Client: An arginine juts from a helix in this cysteine methyltransferase. How does my antibody Fv meet it?

Target: MSEQHARVHAALRRIPAGRVVSYGQLAAQAGIPRGARVAVAALRSAPDDAELPWHRVLRADGRIGFPPDHPLHGEQRLRLQNEGVVVVDGRVSMSRYRADDRPANSLLLPAVDDP

Starting Fv: VH: EVQLVESGGGLVQPGGSLRLSCAASGFTFKDYNMNWVRQAPGKGLEWVGEIMNEANDYTTHYAESVKGRFTISRDDSKNSLYLQMNSLKTEDTAVYYCARIFDPALDGTDSGDNSDPWGQGTTVTVSS VL: DIVMTQTPLSLSVTPGQPASISCKSSQSSQSILSGIGINWVLQKPGQSPQRLIYELSNRDSGVPDRFSGSGSGTDFTLKISRVEAEDVGVYYCMQIVETYTFGQGTKLEIK

This is the structural model for those sequences.
Amino acid sequence: MSEQHARVHAALRRIPAGRVVSYGQLAAQAGIPRGARVAVAALRSAPDDAELPWHRVLRADGRIGFPPDHPLHGEQRLRLQNEGVVVVDGRVSMSRYRADDRPANSLLLPAVDDP
Amino acid sequence: EVQLVESGGGLVQPGGSLRLSCAASGFTFKDYNMNWVRQAPGKGLEWVGEIMNEANDYTTHYAESVKGRFTISRDDSKNSLYLQMNSLKTEDTAVYYCARIFDPALDGTDSGDNSDPWGQGTTVTVSS
Amino acid sequence: DIVMTQTPLSLSVTPGQPASISCKSSQSSQSILSGIGINWVLQKPGQSPQRLIYELSNRDSGVPDRFSGSGSGTDFTLKISRVEAEDVGVYYCMQIVETYTFGQGTKLEIK
């Protein structure tokens, strides 16, 4: 596994449940500008036992990156829905659910704890 | 109908330069990554490089065998893909194909067009 | 870089008999996503390459159902259940996991 792929995996593990990123955003968070291709490669080459939250990664337009009749399309949709992410016709609102590295956007996350 | 038509091939001496063009039609060109693939006489297919779509900032990638000598560019307003080949070597002799290689993670929009059209190729011969 | 190794490099088949082409990736992957990056391409004599199979096992439009792709990890297979004369050509596996790499090609001929 390359150093770049390891950085992408680490960045992906930091994306909280209920938030999503595009492949390009994931690469940027791993310190790889203009690295959408590297992010794709890192996910496709990862071992199954890496237990990466790959379902939190979407196309830049918020679409699931599998055709609608692909088994992993439904799997990704289900995992996102289980985390409270609304998926409509294979698309997620990136403006609503996109992860960022700033806490000020916590309004895009469900409340974690009651008082 | 999706079509890709290459042009600009020819005979050139080692050390020379040549520019290939590919005219695309029948799809929203700006939404797709585009590729060059070559085939030396009697040999298999070899990927040469790609230029990504506007959404991925037109990022380019090259096979190691051509890196530093070849440059891929595109003009979305003309639906055109280009390959500038410099410092040509005899081993660059090949048929050069323009190709769309669909990646569901990175290419396209709502069209549902996931096809991989290839051009008919243009021949480059590098010989003294 | 990922190397794709095909076997056999040449295959001569009696019409109506099955054929199988193996493709092995140099990069080990055990991800459930690994199949997404595997395509199969056919180049018929005198023609440009054309994709047959995308994302491991999905046939392109117009590809007969006698063609099937399968595999996991590093090992991938294209099967033709019953070879016909129109199937002659060179078959390439192709990875799109990390940029793009073709196998060496397998020439299919009719006996």

Consultant: That is target R37, numbering sequentially along each chain. It forms salt bridges with heavy E50 and D103 and a hydrogen bond with light Y100. Heavy CDR3 also reaches target R59, while light CDR1 lies along target R44 to D48. Every structure and outcome here is a computed prediction, untested by experiment.

Client: What does heavy D107L + light Y100D do?

Consultant: It is predicted to be severely damaging. In the parent, the heavy D107 backbone bonds to target R59, and light Y100 to target R37. The mutant cannot be placed reliably, so its contacts are unknown and neither mutation can be singled out.

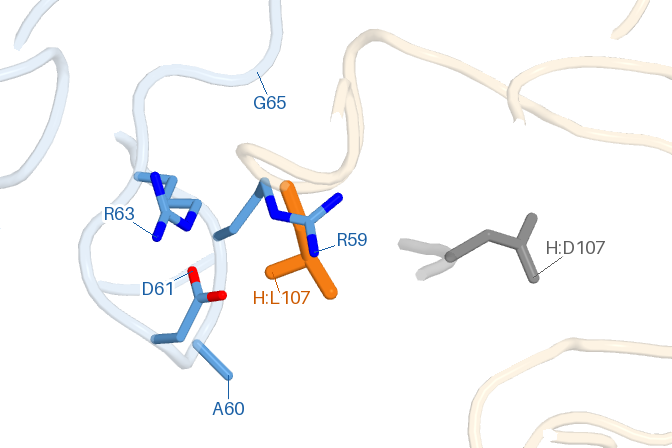
Heavy D107L overlaid on the parent's pose near target R59, D61 and R63, with the old side chain gray, the new orange and the target blue. Dashes in these pictures mark polar contacts in a single prediction; the discussion ignores those that don't recur across predictions.

Client: And heavy G108S?

Consultant: It ranks far lower. Serine rests against target D61, but glycine's backbone hydrogen bond to target R59 disappears, along with some light CDR1 packing. Perhaps this small polar side chain disturbs the loop and offers little in return.

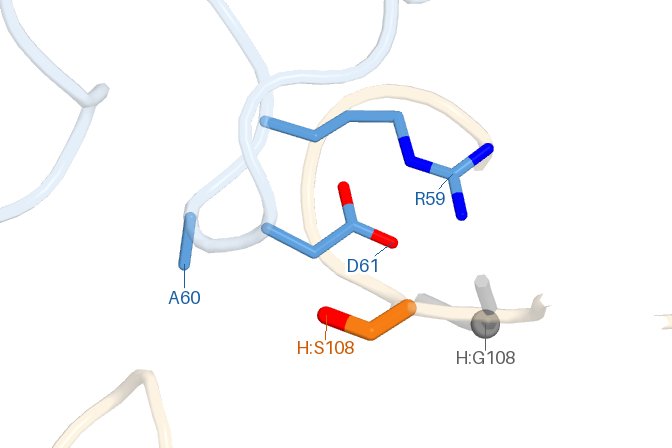
Heavy G108S near target R59, A60 and D61, with the parent overlaid on the new pose.

Client: What about light S31T?

Consultant: It is predicted to be tolerated, with no gain, so the parent stays. Threonine keeps the backbone bond to target D48 but gives up serine's bonds and packing with target A46, suggesting those are dispensable.

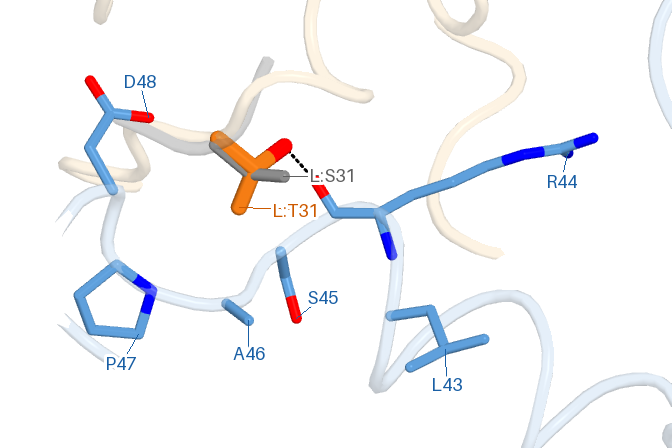
Light S31T beside target residues L43 through D48.

Client: How does heavy D107W fare?

Consultant: It is computed to be highly unfavorable, and no dependable pose emerges. Aspartate's bond to target R59 uses its backbone, so that contact alone doesn't explain the drop. Its charge may suit the nearby arginines, or it may help shape the loop.

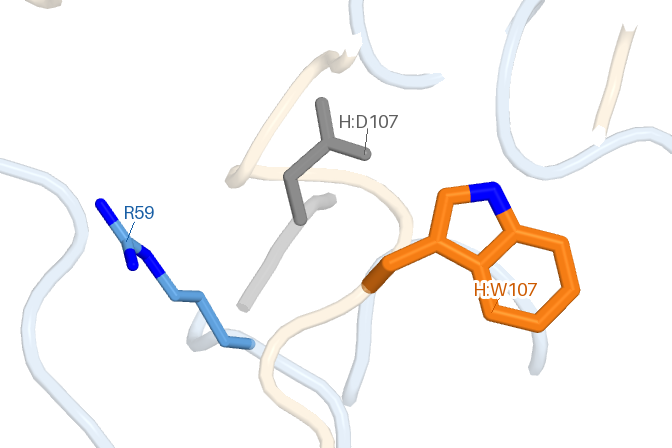
Heavy D107W with target R59.

Client: Does light L33I change anything?

Consultant: It ranks about level and isn't kept. Leucine contacts target L43, R44 and F66, whereas isoleucine contacts L43 and W54. Neighboring light I32 also loses its bond to target D48. This largely hydrophobic patch appears to accept either shape.

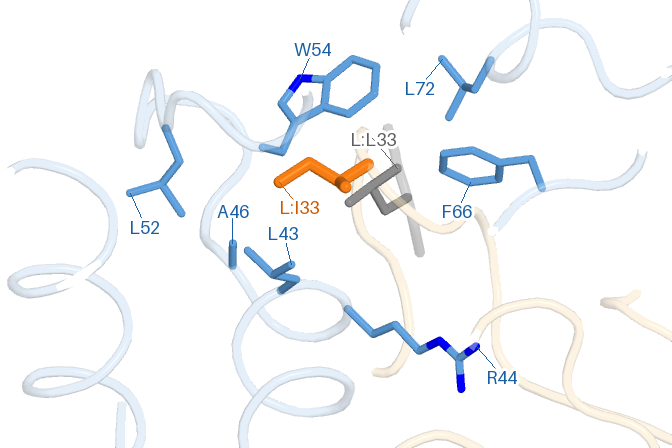
Light L33I among target L43, R44, W54 and F66.

Client: Take heavy D103G + heavy D107G + light V97Q + light Y100T.

Consultant: That mutant is much less likely to bind, by the model. Heavy 103 loses its salt bridges to target R37 and R44, light 100 loses its bond to R37, and heavy 107 its bond to target R59. The glutamine packs against target A41 and R44, and the pose shifts. Stripping partners from the arginines plausibly hurts, though the mutations aren't separable.

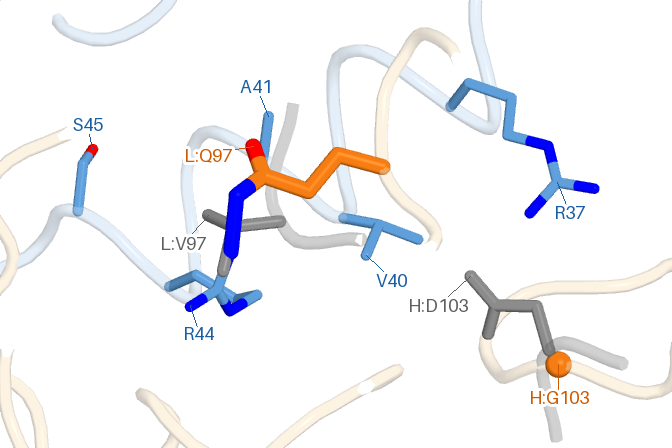
Light V97Q and heavy D103G near target R37, A41 and R44.

Client: And heavy D103N + heavy A105L + light S31N + light I32L?

Consultant: It ranks far below the parent, with no trustworthy pose to inspect. Heavy D103N removes a charge facing target R37 and R44. The others alter residues that meet target Y23, A46 and W54, but which change matters is unresolved.

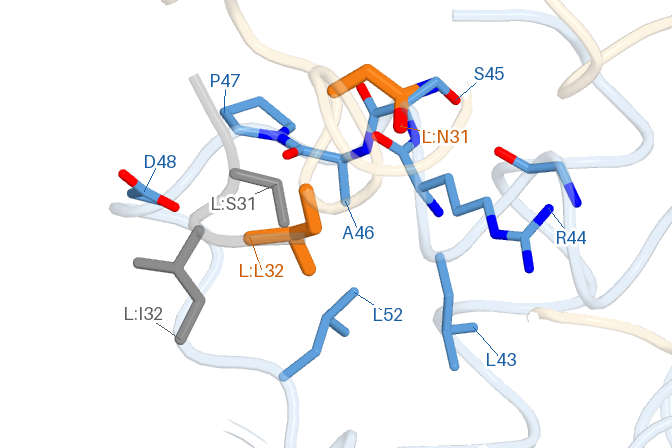
Light S31N and I32L overlaid on the parent's pose near target R44, A46 and D48.

Client: What happens with heavy G108T + light Q30D?

Consultant: The pair is computed to be unfavorable. Threonine only grazes target A60 and D61, and the backbone bond to target R59 passes to heavy T109. Light 30 loses its backbone pairing with target D48, possibly because the two aspartates repel.

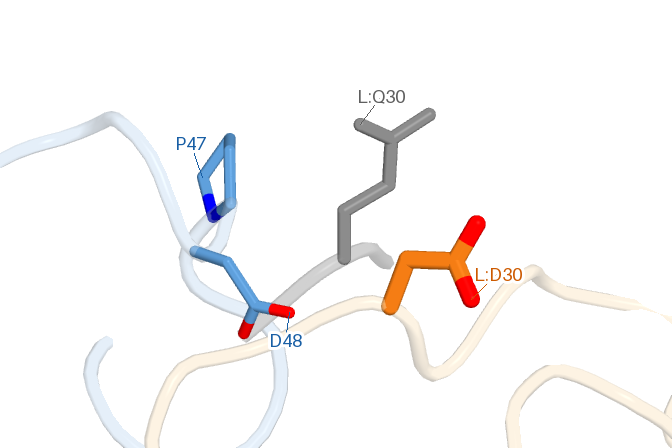
Light Q30D beside target P47 and D48.

Client: What about heavy P104W?

Consultant: It is predicted to be advantageous and becomes the parent. Tryptophan retains proline's backbone bond to target R59 and adds packing against target F66, P67 and P68. An aromatic ring and two prolines offer a nonpolar surface that probably suits the broad indole.

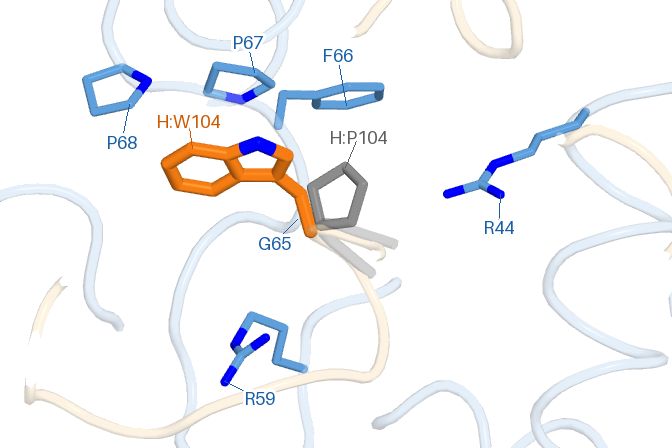
Heavy P104W with target R59, F66, P67 and P68.

Client: On that parent, how does heavy M52Q + heavy T59E do?

Consultant: It ranks far lower. Methionine lies against target R37, which glutamine hardly reaches, and glutamate loses threonine's faint contact with target R34. The backbone bonds from heavy D107 and G108 to target R59 also vanish, so the disturbance seems to spread beyond heavy CDR2.

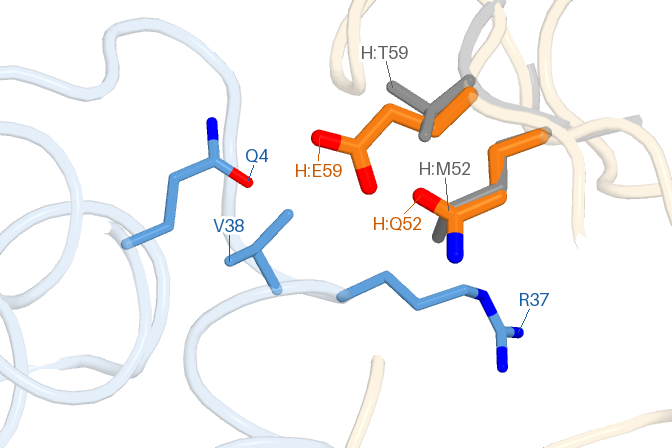
Heavy T59E and M52Q near target Q4, R37 and V38, with the parent overlaid on the new pose.

Client: And heavy M52L + heavy A105L + heavy G108I + heavy T109G?

Consultant: This mutant is more likely to bind, by the model, and all four mutations carry forward. Heavy L105 extends alanine's contact with target Y23 to V40 and G65. Heavy I108 trades the bond to target R59 for packing on A60 and D61, while the heavy G109 backbone bonds to target D61 and R63.

There are costs: heavy L52 only brushes target R37, heavy D103 loses its bridge to target R44, and heavy D107 its bond to target R59. The new contacts apparently outweigh them. The adjacent glycine may help the loop accept a side chain at heavy 108, but no mutation earns the credit alone.

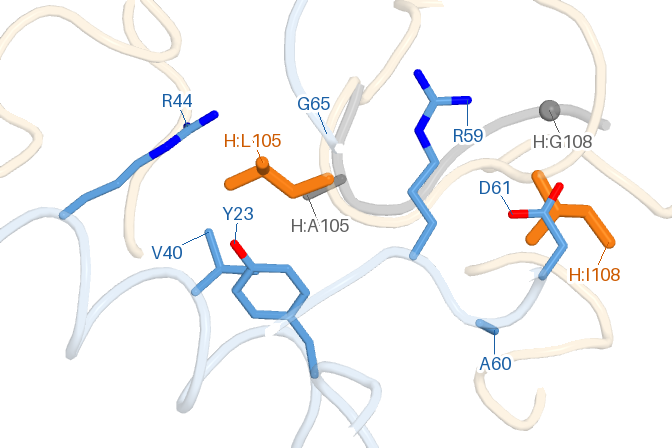
Heavy A105L and G108I with target Y23, V40, A60 and D61.

Client: What if proline returns, with heavy W104P?

Consultant: That is predicted to be damaging, so tryptophan stays. Proline touches target G65 but loses the packing on F66 and P67 and the bond to R59. Several polar contacts return elsewhere without making up the difference, which supports the value of the indole.

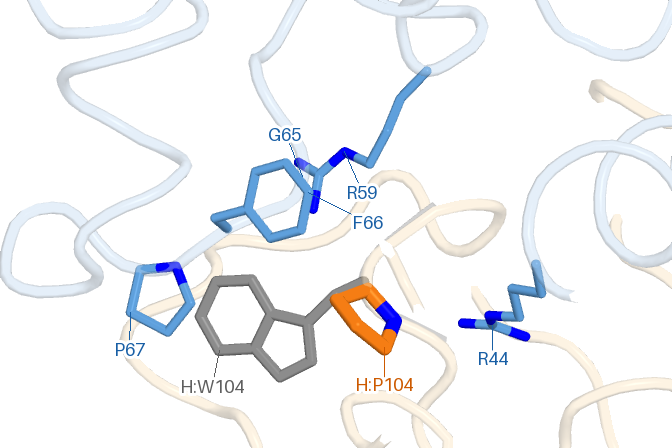
Heavy W104P near target G65, F66 and P67.

Client: How about heavy W104P + heavy L105F + light I36T + light E98V?

Consultant: It is computed to be roughly neutral, leaving the parent unchanged. Proline again gives up target F66 and P67, but heavy F105 keeps leucine's contacts and also reaches target R44 and F66. Light T36 still meets those two residues, and light V98 skims target H5 and A41. Phenylalanine might stand in for the missing indole, although the light mutations could also compensate.

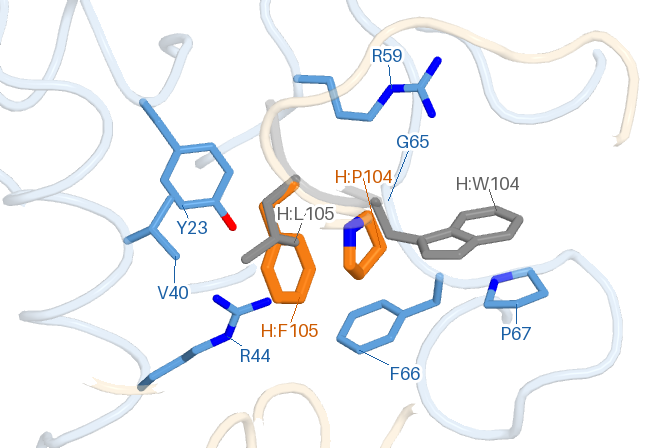
Heavy L105F and W104P among target Y23, V40, R44 and F66.

Client: And light L56V + light E98V?

Consultant: It ranks higher and is kept. Light 56 has no stable target contact before or after, and valine at light 98 sits against target A41 as glutamate does. A nonpolar partner may suit that alanine better, but the contacts don't explain the gain.

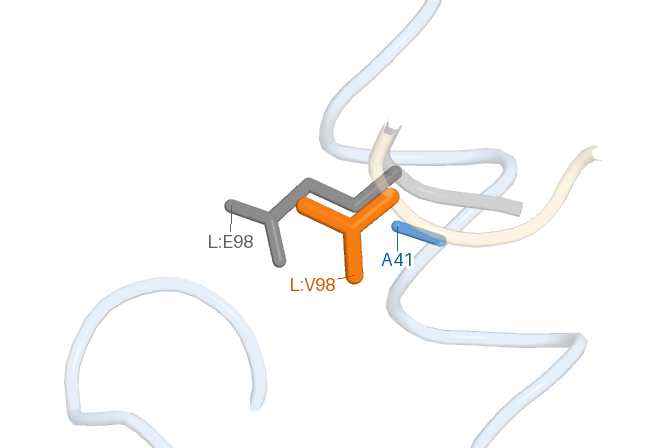
Light E98V beside target A41.

Client: Which design comes out best overall?

Consultant: That one, which ranks far above the start. It carries heavy M52L + P104W + A105L + G108I + T109G and light L56V + E98V.

Final Fv: VH: EVQLVESGGGLVQPGGSLRLSCAASGFTFKDYNMNWVRQAPGKGLEWVGEILNEANDYTTHYAESVKGRFTISRDDSKNSLYLQMNSLKTEDTAVYYCARIFDWLLDIGDSGDNSDPWGQGTTVTVSS VL: DIVMTQTPLSLSVTPGQPASISCKSSQSSQSILSGIGINWVLQKPGQSPQRLIYEVSNRDSGVPDRFSGSGSGTDFTLKISRVEAEDVGVYYCMQIVVTYTFGQGTKLEIK

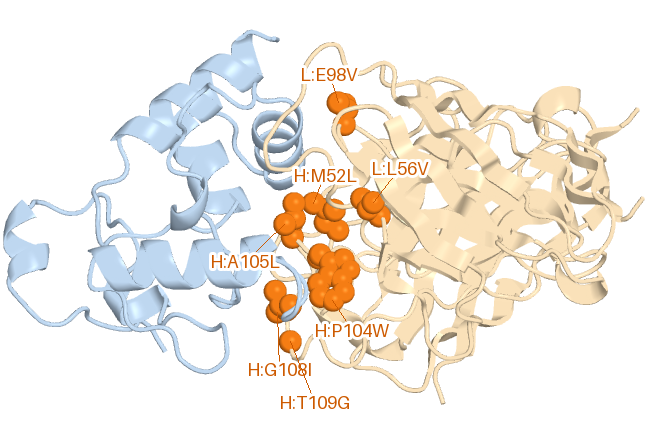
The final complex, with the target pale blue, the binder pale orange and side chains differing from the start as orange spheres.

Client: So what does this target want from a binder?

Consultant: The predictions favor polar partners around target R37: acids at heavy 50 and 103, and tyrosine at light 100. Beside them, they favor hydrophobic coverage, most clearly tryptophan at heavy 104 over target F66 and P67. Leucines at heavy 105 and 106 cover target Y23 and V40, while light CDR1 supplies backbone bonds to target D48 and an aliphatic side chain at light 33. Heavy L105, I108 and G109 and light V98 have support only in combinations.

They disfavor replacing heavy D107 or putting serine alone at heavy 108. Combinations that remove partners of target R37, make heavy 52 polar or set an acid beside target D48 also fare poorly.